Client: The target is the flagellar assembly factor FliW from Bacillaceae: MVIQTKYHGEMNLDEKEVLHFPSGIPGFLEEKKFVLVPLDHNSPFVILQSIRSADLGFVVVNPFDFTQEYEFKLSDGEKERLQIEDNFSISVYTILTLKEPFEESTVNLQGPIIINENKKLAKQIILSDSTYTTKHKLFIEKTAK

The starting minibinder is: SLRIRPELSLKEGVGATREFLALSIEERRERMRAALRRLAEILRAASEDGDAGVREPRETAERNDEAALDYPSQ

Consultant: Every structure here is generated by a model, and every effect on binding is predicted from those structures rather than measured.

Client: What does Val54Pro do, in the binder's third helix?

Consultant: Val54 has no steady contact with the target, and the edit is predicted to be neutral. Proline finds no partner either, which may explain the indifference. The starting design remains the reference, our best so far.

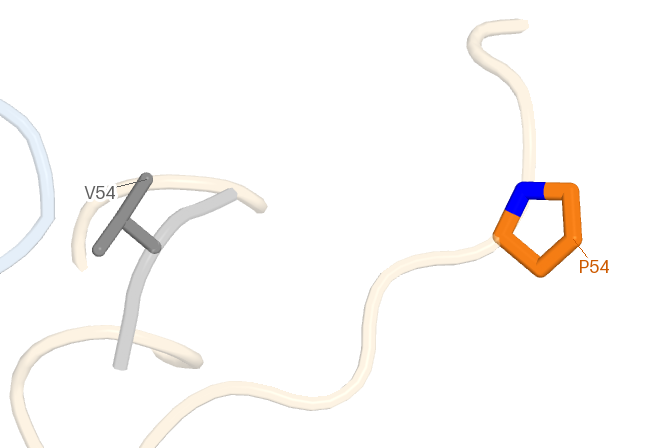
Val54Pro, with the old binder laid onto the new pose and no target residue near enough to draw; close-ups show old side chains gray, new ones orange and target residues blue. In every panel, a dashed line is a polar contact in that particular model; the text goes by what most predictions agree on, which may be fewer bonds.

Client: And Leu69His, further along that helix?

Consultant: Leu69 packs against the target's Gly57 and Val59, with a backbone hydrogen bond to Gly57. The design ranks about the same. Histidine keeps none of this, but binder Ala68 gains a backbone hydrogen bond to target Lys6, perhaps compensating. Leucine stays.

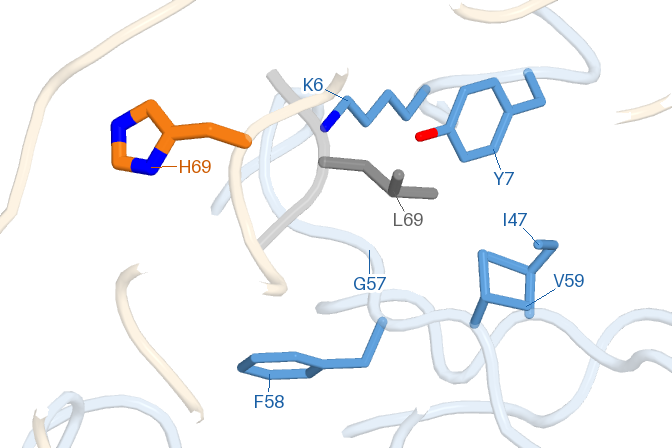
Leu69His beside target Gly57, Phe58 and Val59.

Client: How about Pro6Glu together with Pro72Arg?

Consultant: Pro6, in a loop, rests on the target's Phe64 and Gln68, while Pro72, in the third helix, has no steady partner. Computed binding goes up, and both edits enter the reference. Glu6 keeps proline's contacts, whereas Arg72 hydrogen-bonds to target Gln110 and packs against it and Ser128. That added reach is a plausible cause, though the pair cannot be separated.

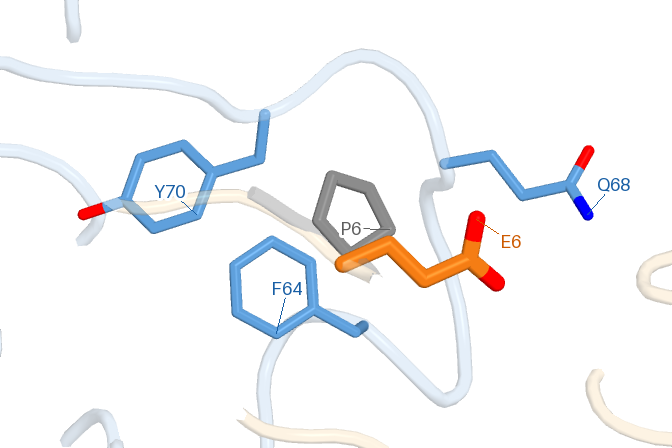
Pro6Glu with target Phe64, Gln68 and Tyr70.

Client: What happens with Asn64Gln in the third helix?

Consultant: Asn64 hydrogen-bonds to the target's Gln124 and the backbone of Pro26. The ranking holds level. The longer amide keeps the Gln124 bond and loses the other, which therefore seems dispensable. We keep asparagine.

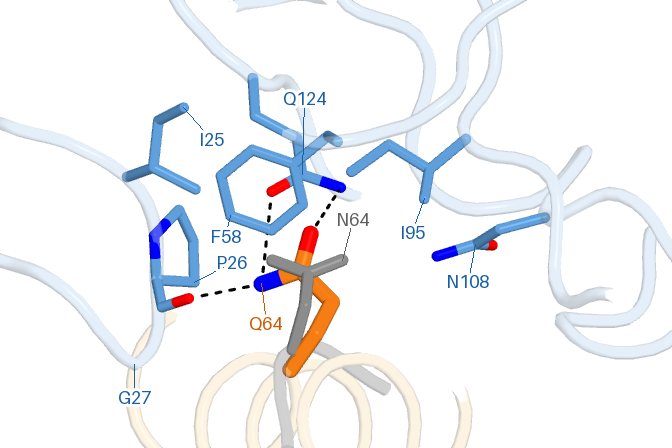
Asn64Gln near target Pro26, Phe58 and Gln124.

Client: Gly13 sits in a loop with no steady target contact. What about Gly13Arg?

Consultant: It is predicted to be beneficial and is carried forward. Arginine packs against target Asn62 and forms a salt bridge with Asp65. A long, positive side chain probably pays off by reaching a carboxylate that glycine cannot, although binder Arg55 also gains contacts elsewhere.

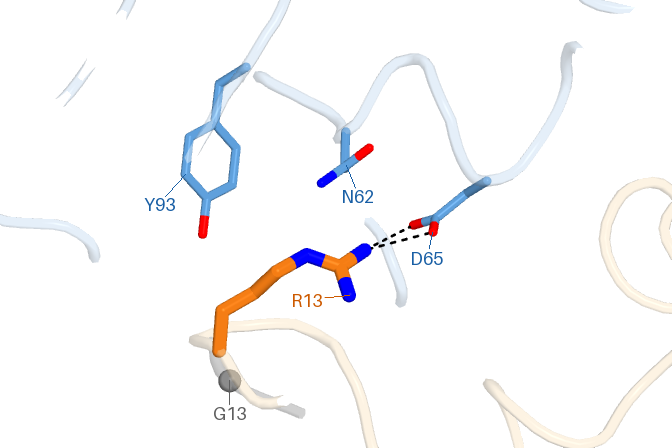
Gly13Arg with target Asn62, Asp65 and Tyr93.

Client: And Thr60Leu, back in the third helix?

Consultant: Thr60 lies against the target's Phe28 and Phe58. This design ranks better and becomes the reference. Leucine keeps those aromatic partners and adds target Leu56, so a larger nonpolar side chain appears to suit this hydrophobic patch.

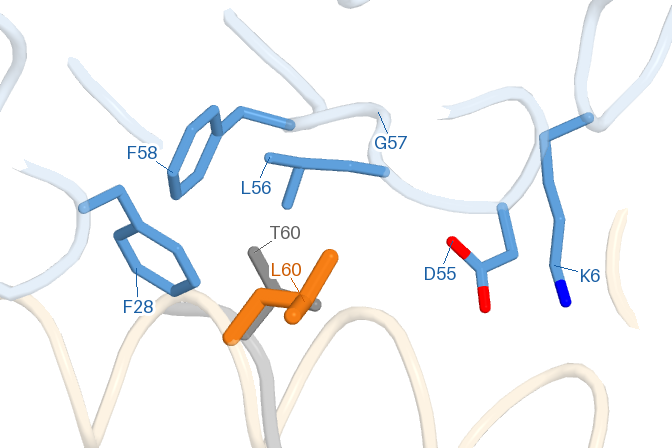
Thr60Leu among target Phe28, Leu56 and Phe58.

Client: Suppose we combine Arg3Val with Leu60Thr.

Consultant: Arg3, in the binder's strand, forms a salt bridge with target Glu71, and Leu60 touches target Phe28, Leu56 and Phe58. Computed binding goes down, so neither edit is kept. Val3 packs on target Lys73 without the salt bridge, and Thr60 loses Leu56. Undoing the leucine's gain could account for the drop, leaving valine's share uncertain.

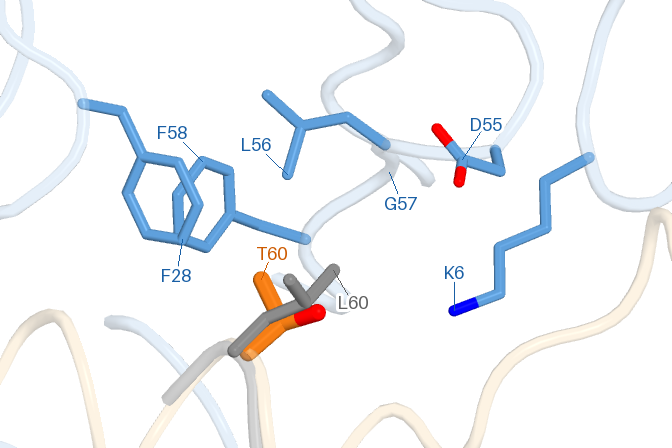
Leu60Thr beside target Phe28, Leu56 and Phe58.

Client: What does the loop edit Leu10Tyr do?

Consultant: Leu10 makes a backbone hydrogen bond with target Ile90 and leans on Glu117. The prediction is neutral, and leucine stays. Tyrosine loses the Glu117 contact but preserves the backbone bond, which may be what matters here.

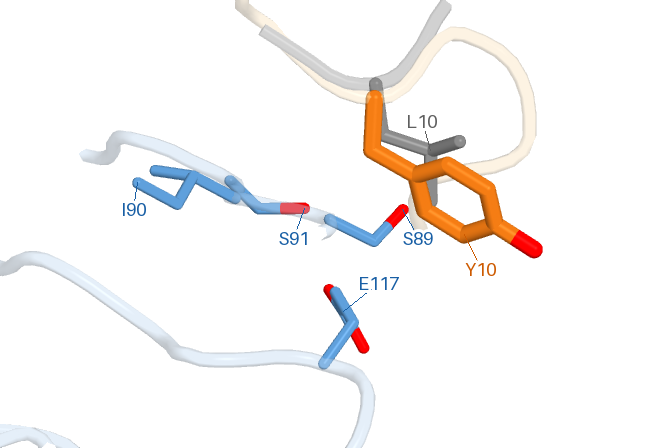
Leu10Tyr near target Ile90 and Glu117.

Client: How do Leu8Val and Arg33Ala fare together?

Consultant: Leu8, in the loop, touches target Phe88, and Arg33, in the second helix, touches target Phe139. Computed binding is essentially unchanged, as is the reference. Both smaller residues keep these partners, suggesting that neither contact needs a long side chain.

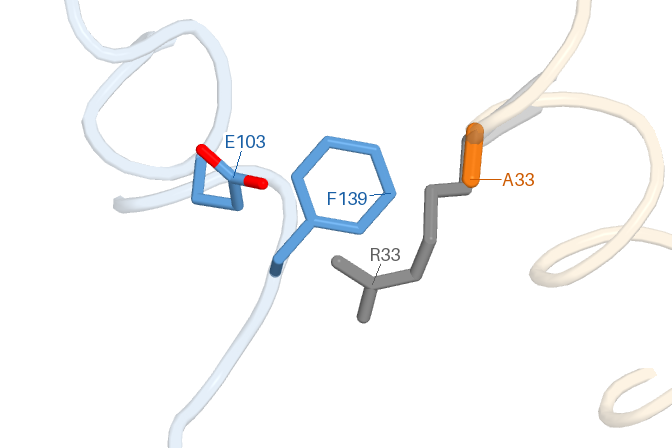
Arg33Ala with target Glu103 and Phe139.

Client: And Leu39Met with Leu60Thr?

Consultant: The binder's Leu39, in the second helix, packs against the target's own Leu39, Phe45 and Val59, while Leu60 covers the patch around target Phe28. The pair ranks worse and is dropped. Both new residues keep the same partners, so those contacts do not explain it. Threonine may cover the patch less fully, and methionine's effect is unresolved.

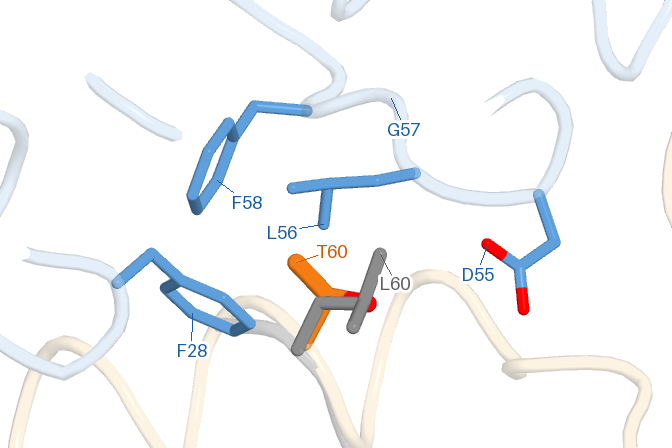
Leu60Thr with target Phe28, Leu56 and Phe58.

Client: What about Arg63Val and Arg72Met, both in the third helix?

Consultant: Arg63 packs on target Gly27 and Phe28 and hydrogen-bonds to Gly27's backbone. Arg72 lies along target Gln110, Ile126 and Ser128, hydrogen-bonding to Gln110 and Ser128's backbone. The combination is predicted to be deleterious, so both arginines stay. Val63 touches only Phe28, and Met72 retains the packing alone. Neither side chain can donate hydrogen bonds, a plausible cost that cannot be pinned on either one.

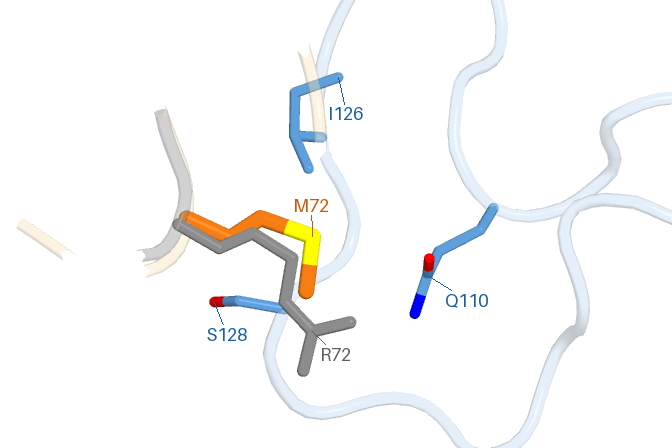
Arg72Met against target Gln110, Ile126 and Ser128.

Client: How does Arg5Phe with Ala67Val compare?

Consultant: Arg5, just past the strand, forms a salt bridge with target Glu71, and Ala67, in the third helix, rests on target Pro26. Computed binding falls, and the reference stands. Phe5 only grazes target Phe64, while Val67 adds target Gly27. Binder Leu10 also loses its backbone bond to target Ile90. The missing salt bridge and a loosened loop may be responsible, though valine could contribute.

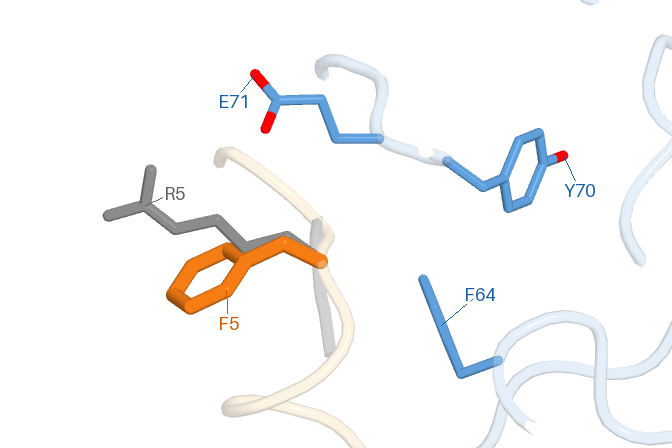
Arg5Phe near target Phe64, Tyr70 and Glu71.

Client: And Glu6Ala with Arg63Lys?

Consultant: Glu6 touches target Phe64, and Arg63 engages target Gly27 and Phe28. This design ranks level with the reference and is not adopted. Ala6 still touches Phe64, while Lys63 keeps only Phe28. Apparently the glutamate and the Gly27 bond are both expendable, which points toward position 72 in the earlier pairs involving it.

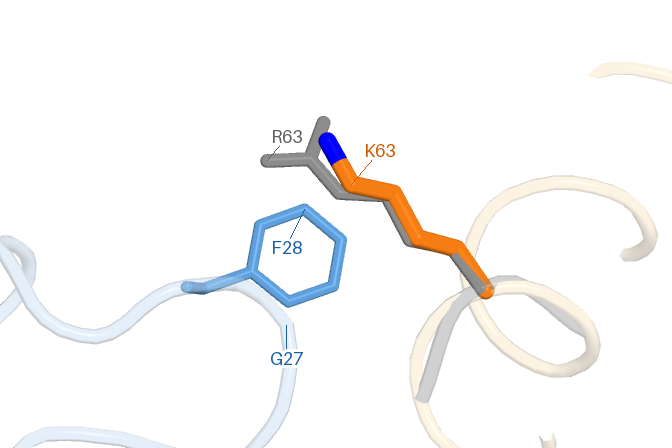
Arg63Lys beside target Gly27 and Phe28.

Client: What happens with Leu36His and Leu39Tyr in the second helix?

Consultant: Leu36 nestles among the target's Phe45, Leu98, Phe102 and Phe139, and binder Leu39 meets target Leu39, Phe45 and Val59. The design ranks worse, so the leucines remain. His36 hydrogen-bonds to the backbone of target Lys99 but loses Phe139. Tyr39 hydrogen-bonds to target Tyr7 and reaches Leu98 but loses Phe45. The new bonds probably fail to repay placing polar groups on so hydrophobic a surface.

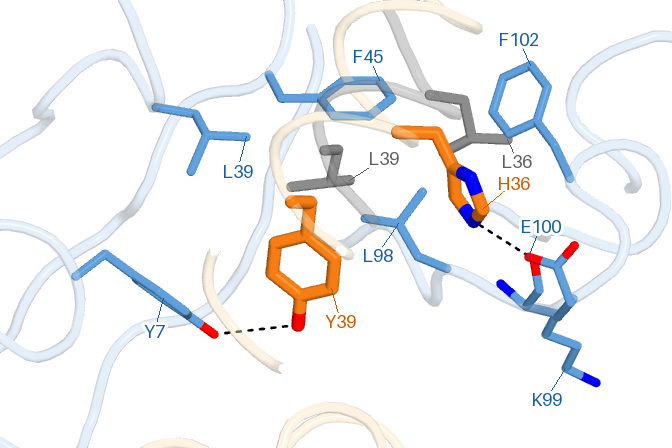
Leu36His and Leu39Tyr amid target Tyr7, Phe45, Leu98 and Phe102.

Client: How about Pro57Phe with Leu60Thr?

Consultant: Pro57, in the third helix, only brushes target Tyr7, Gly57 and Val59, while Leu60 sits on target Phe28, Leu56 and Phe58. Computed binding goes up, and both edits pass into the reference. Phe57 packs against target Tyr7, Ile47, Gly57, Phe58 and Val59, while Thr60 gives up Leu56. Since leucine outranks threonine when changed alone, the likely source of the gain is the aromatic ring filling a site that proline hardly reaches.

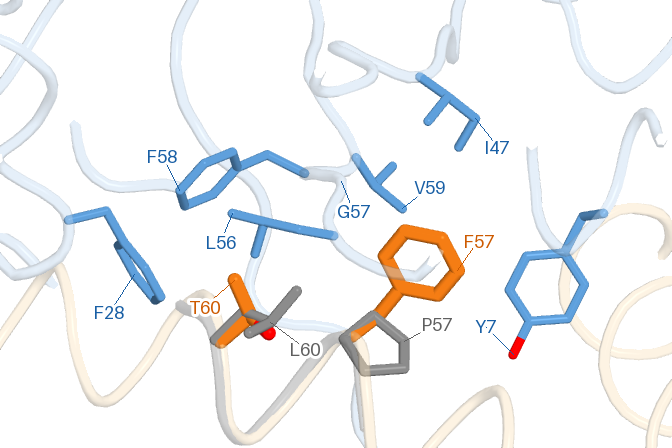
Pro57Phe and Leu60Thr with target Tyr7, Phe28, Ile47, Phe58 and Val59.

Client: What does Ser9Ile do in the loop?

Consultant: Ser9 touches target Phe64, and the edit is predicted to be neutral. Isoleucine also reaches target Ile90, but that extra packing seems to be worth little. Serine stays.

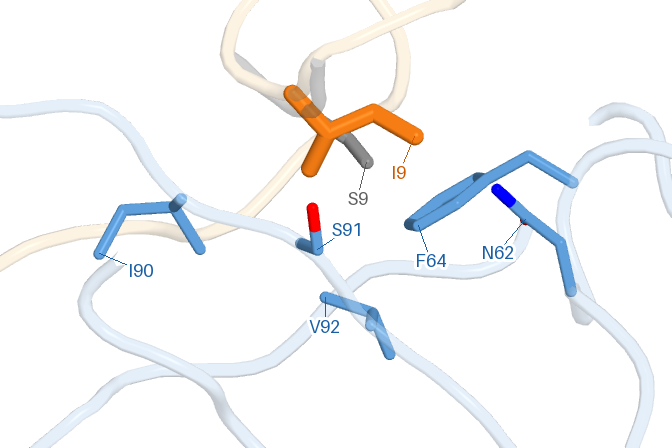
Ser9Ile near target Phe64 and Ile90.

Client: And Leu8Val with Lys11Arg, in the same loop?

Consultant: Leu8 rests on target Phe88, and Lys11 has no steady partner. The ranking barely moves, so neither is adopted. Val8 keeps Phe88 and adds target Ile90, while Arg11 stays unengaged. Both swaps conserve the chemistry, which probably explains the tolerance.

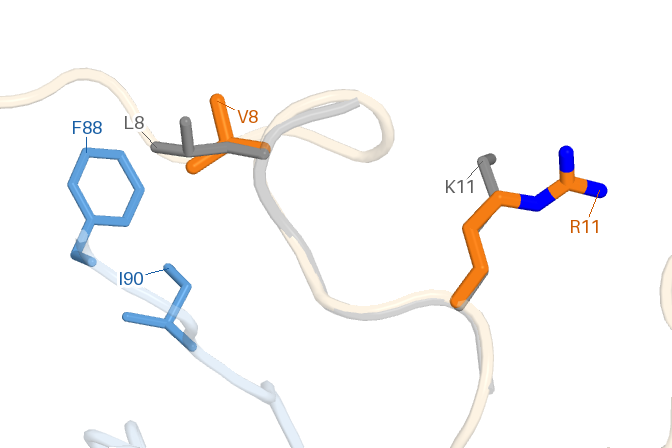
Leu8Val and Lys11Arg, with target Phe88 and Ile90.

Client: What about Ser9Asp with Arg33Ala?

Consultant: Ser9 lies against target Phe64, and Arg33 now touches target Phe102 and Phe139. The pair is predicted to be deleterious and is set aside. Asp9 keeps Phe64 and hydrogen-bonds to target Asn62 and the backbone of Val92, while Ala33 loses Phe102. Alanine was tolerated earlier, so partly burying a negative charge may be the cost, but that earlier reference had no Phe102 contact at position 33 to lose.

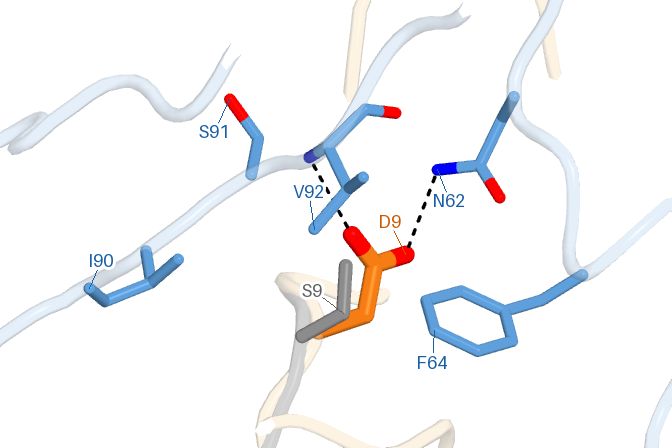
Ser9Asp among target Asn62, Phe64 and Val92.

Client: How do Ile4Leu and Ala61Pro fare?

Consultant: Ile4, in the strand, packs on target Phe72 and Leu74, with a backbone hydrogen bond to Phe72. Ala61, in the third helix, touches target Thr97. This design ranks far worse, and the reference stands. Leu4 keeps its partners and adds target Ile90 and Ile114, and Pro61 adds target Ile95, so these contacts do not explain the fall. Proline may strain the helix, and leucine favors strands less than isoleucine does, but neither edit is isolated.

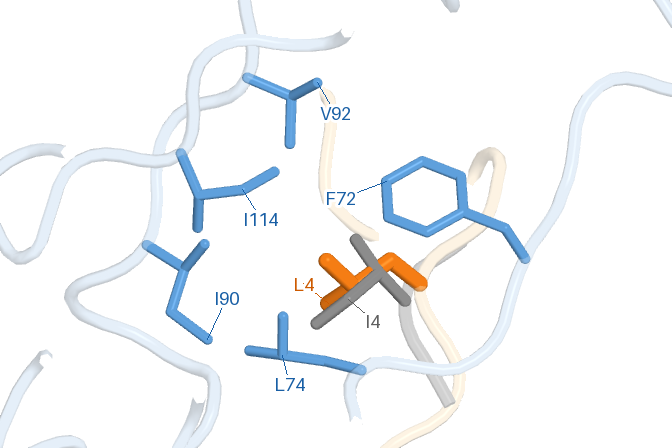
Ile4Leu with target Phe72, Leu74, Ile90 and Ile114.

Client: Which design is best overall?

Consultant: The one carrying Pro6Glu, Gly13Arg, Pro57Phe and Pro72Arg, with position 60 back at threonine. It ranks far better than the start, and its predicted interface is confident: SLRIREELSLKERVGATREFLALSIEERRERMRAALRRLAEILRAASEDGDAGVREFRETAERNDEAALDYRSQ

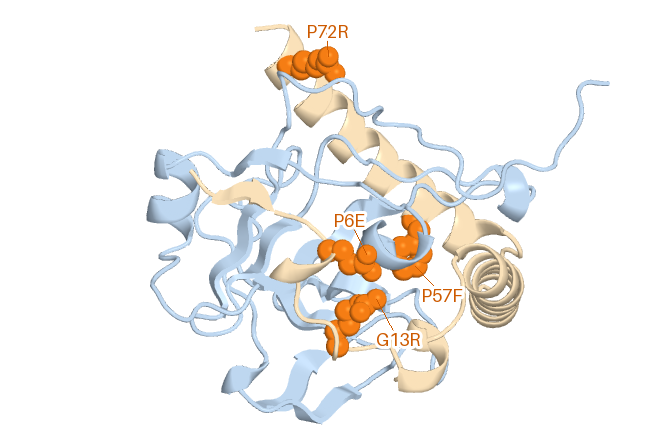
The final complex, with the target pale blue, the binder pale orange and side chains differing from the start as orange spheres.

Client: So what does this target want from a binder?

Consultant: The predictions favor broad hydrophobic coverage. In the binder's second helix, Met32, Leu36 and Leu39 cover the surface around target Phe45, Phe102 and Val59. In the third, position 57 appears to want an aromatic ring near target Tyr7 and Phe58. Position 60 favors leucine over threonine against target Phe28 and Leu56, though leucine alongside Phe57 is untested. Binder Leu2 and Ile4 also pair their backbones with the target's strand at Leu74 and Phe72.

Around that packing, the predictions favor arginines with partners: binder Arg13 at target Asp65, probably Arg72 near target Gln110 and Ser128, and possibly Arg3 and Arg5 at target Glu71. Binder positions 6, 8, 10 and 11 tolerate the substitutions tried.

The predictions argue against polar rings at binder positions 36 and 39, aspartate at 9, removing the partnered arginines, and above all Ile4Leu with Ala61Pro. Each warning comes from paired edits, so individual blame remains uncertain. Extra contacts or hydrogen bonds alone do not reliably raise computed binding; their chemistry has to suit the patch of target they meet.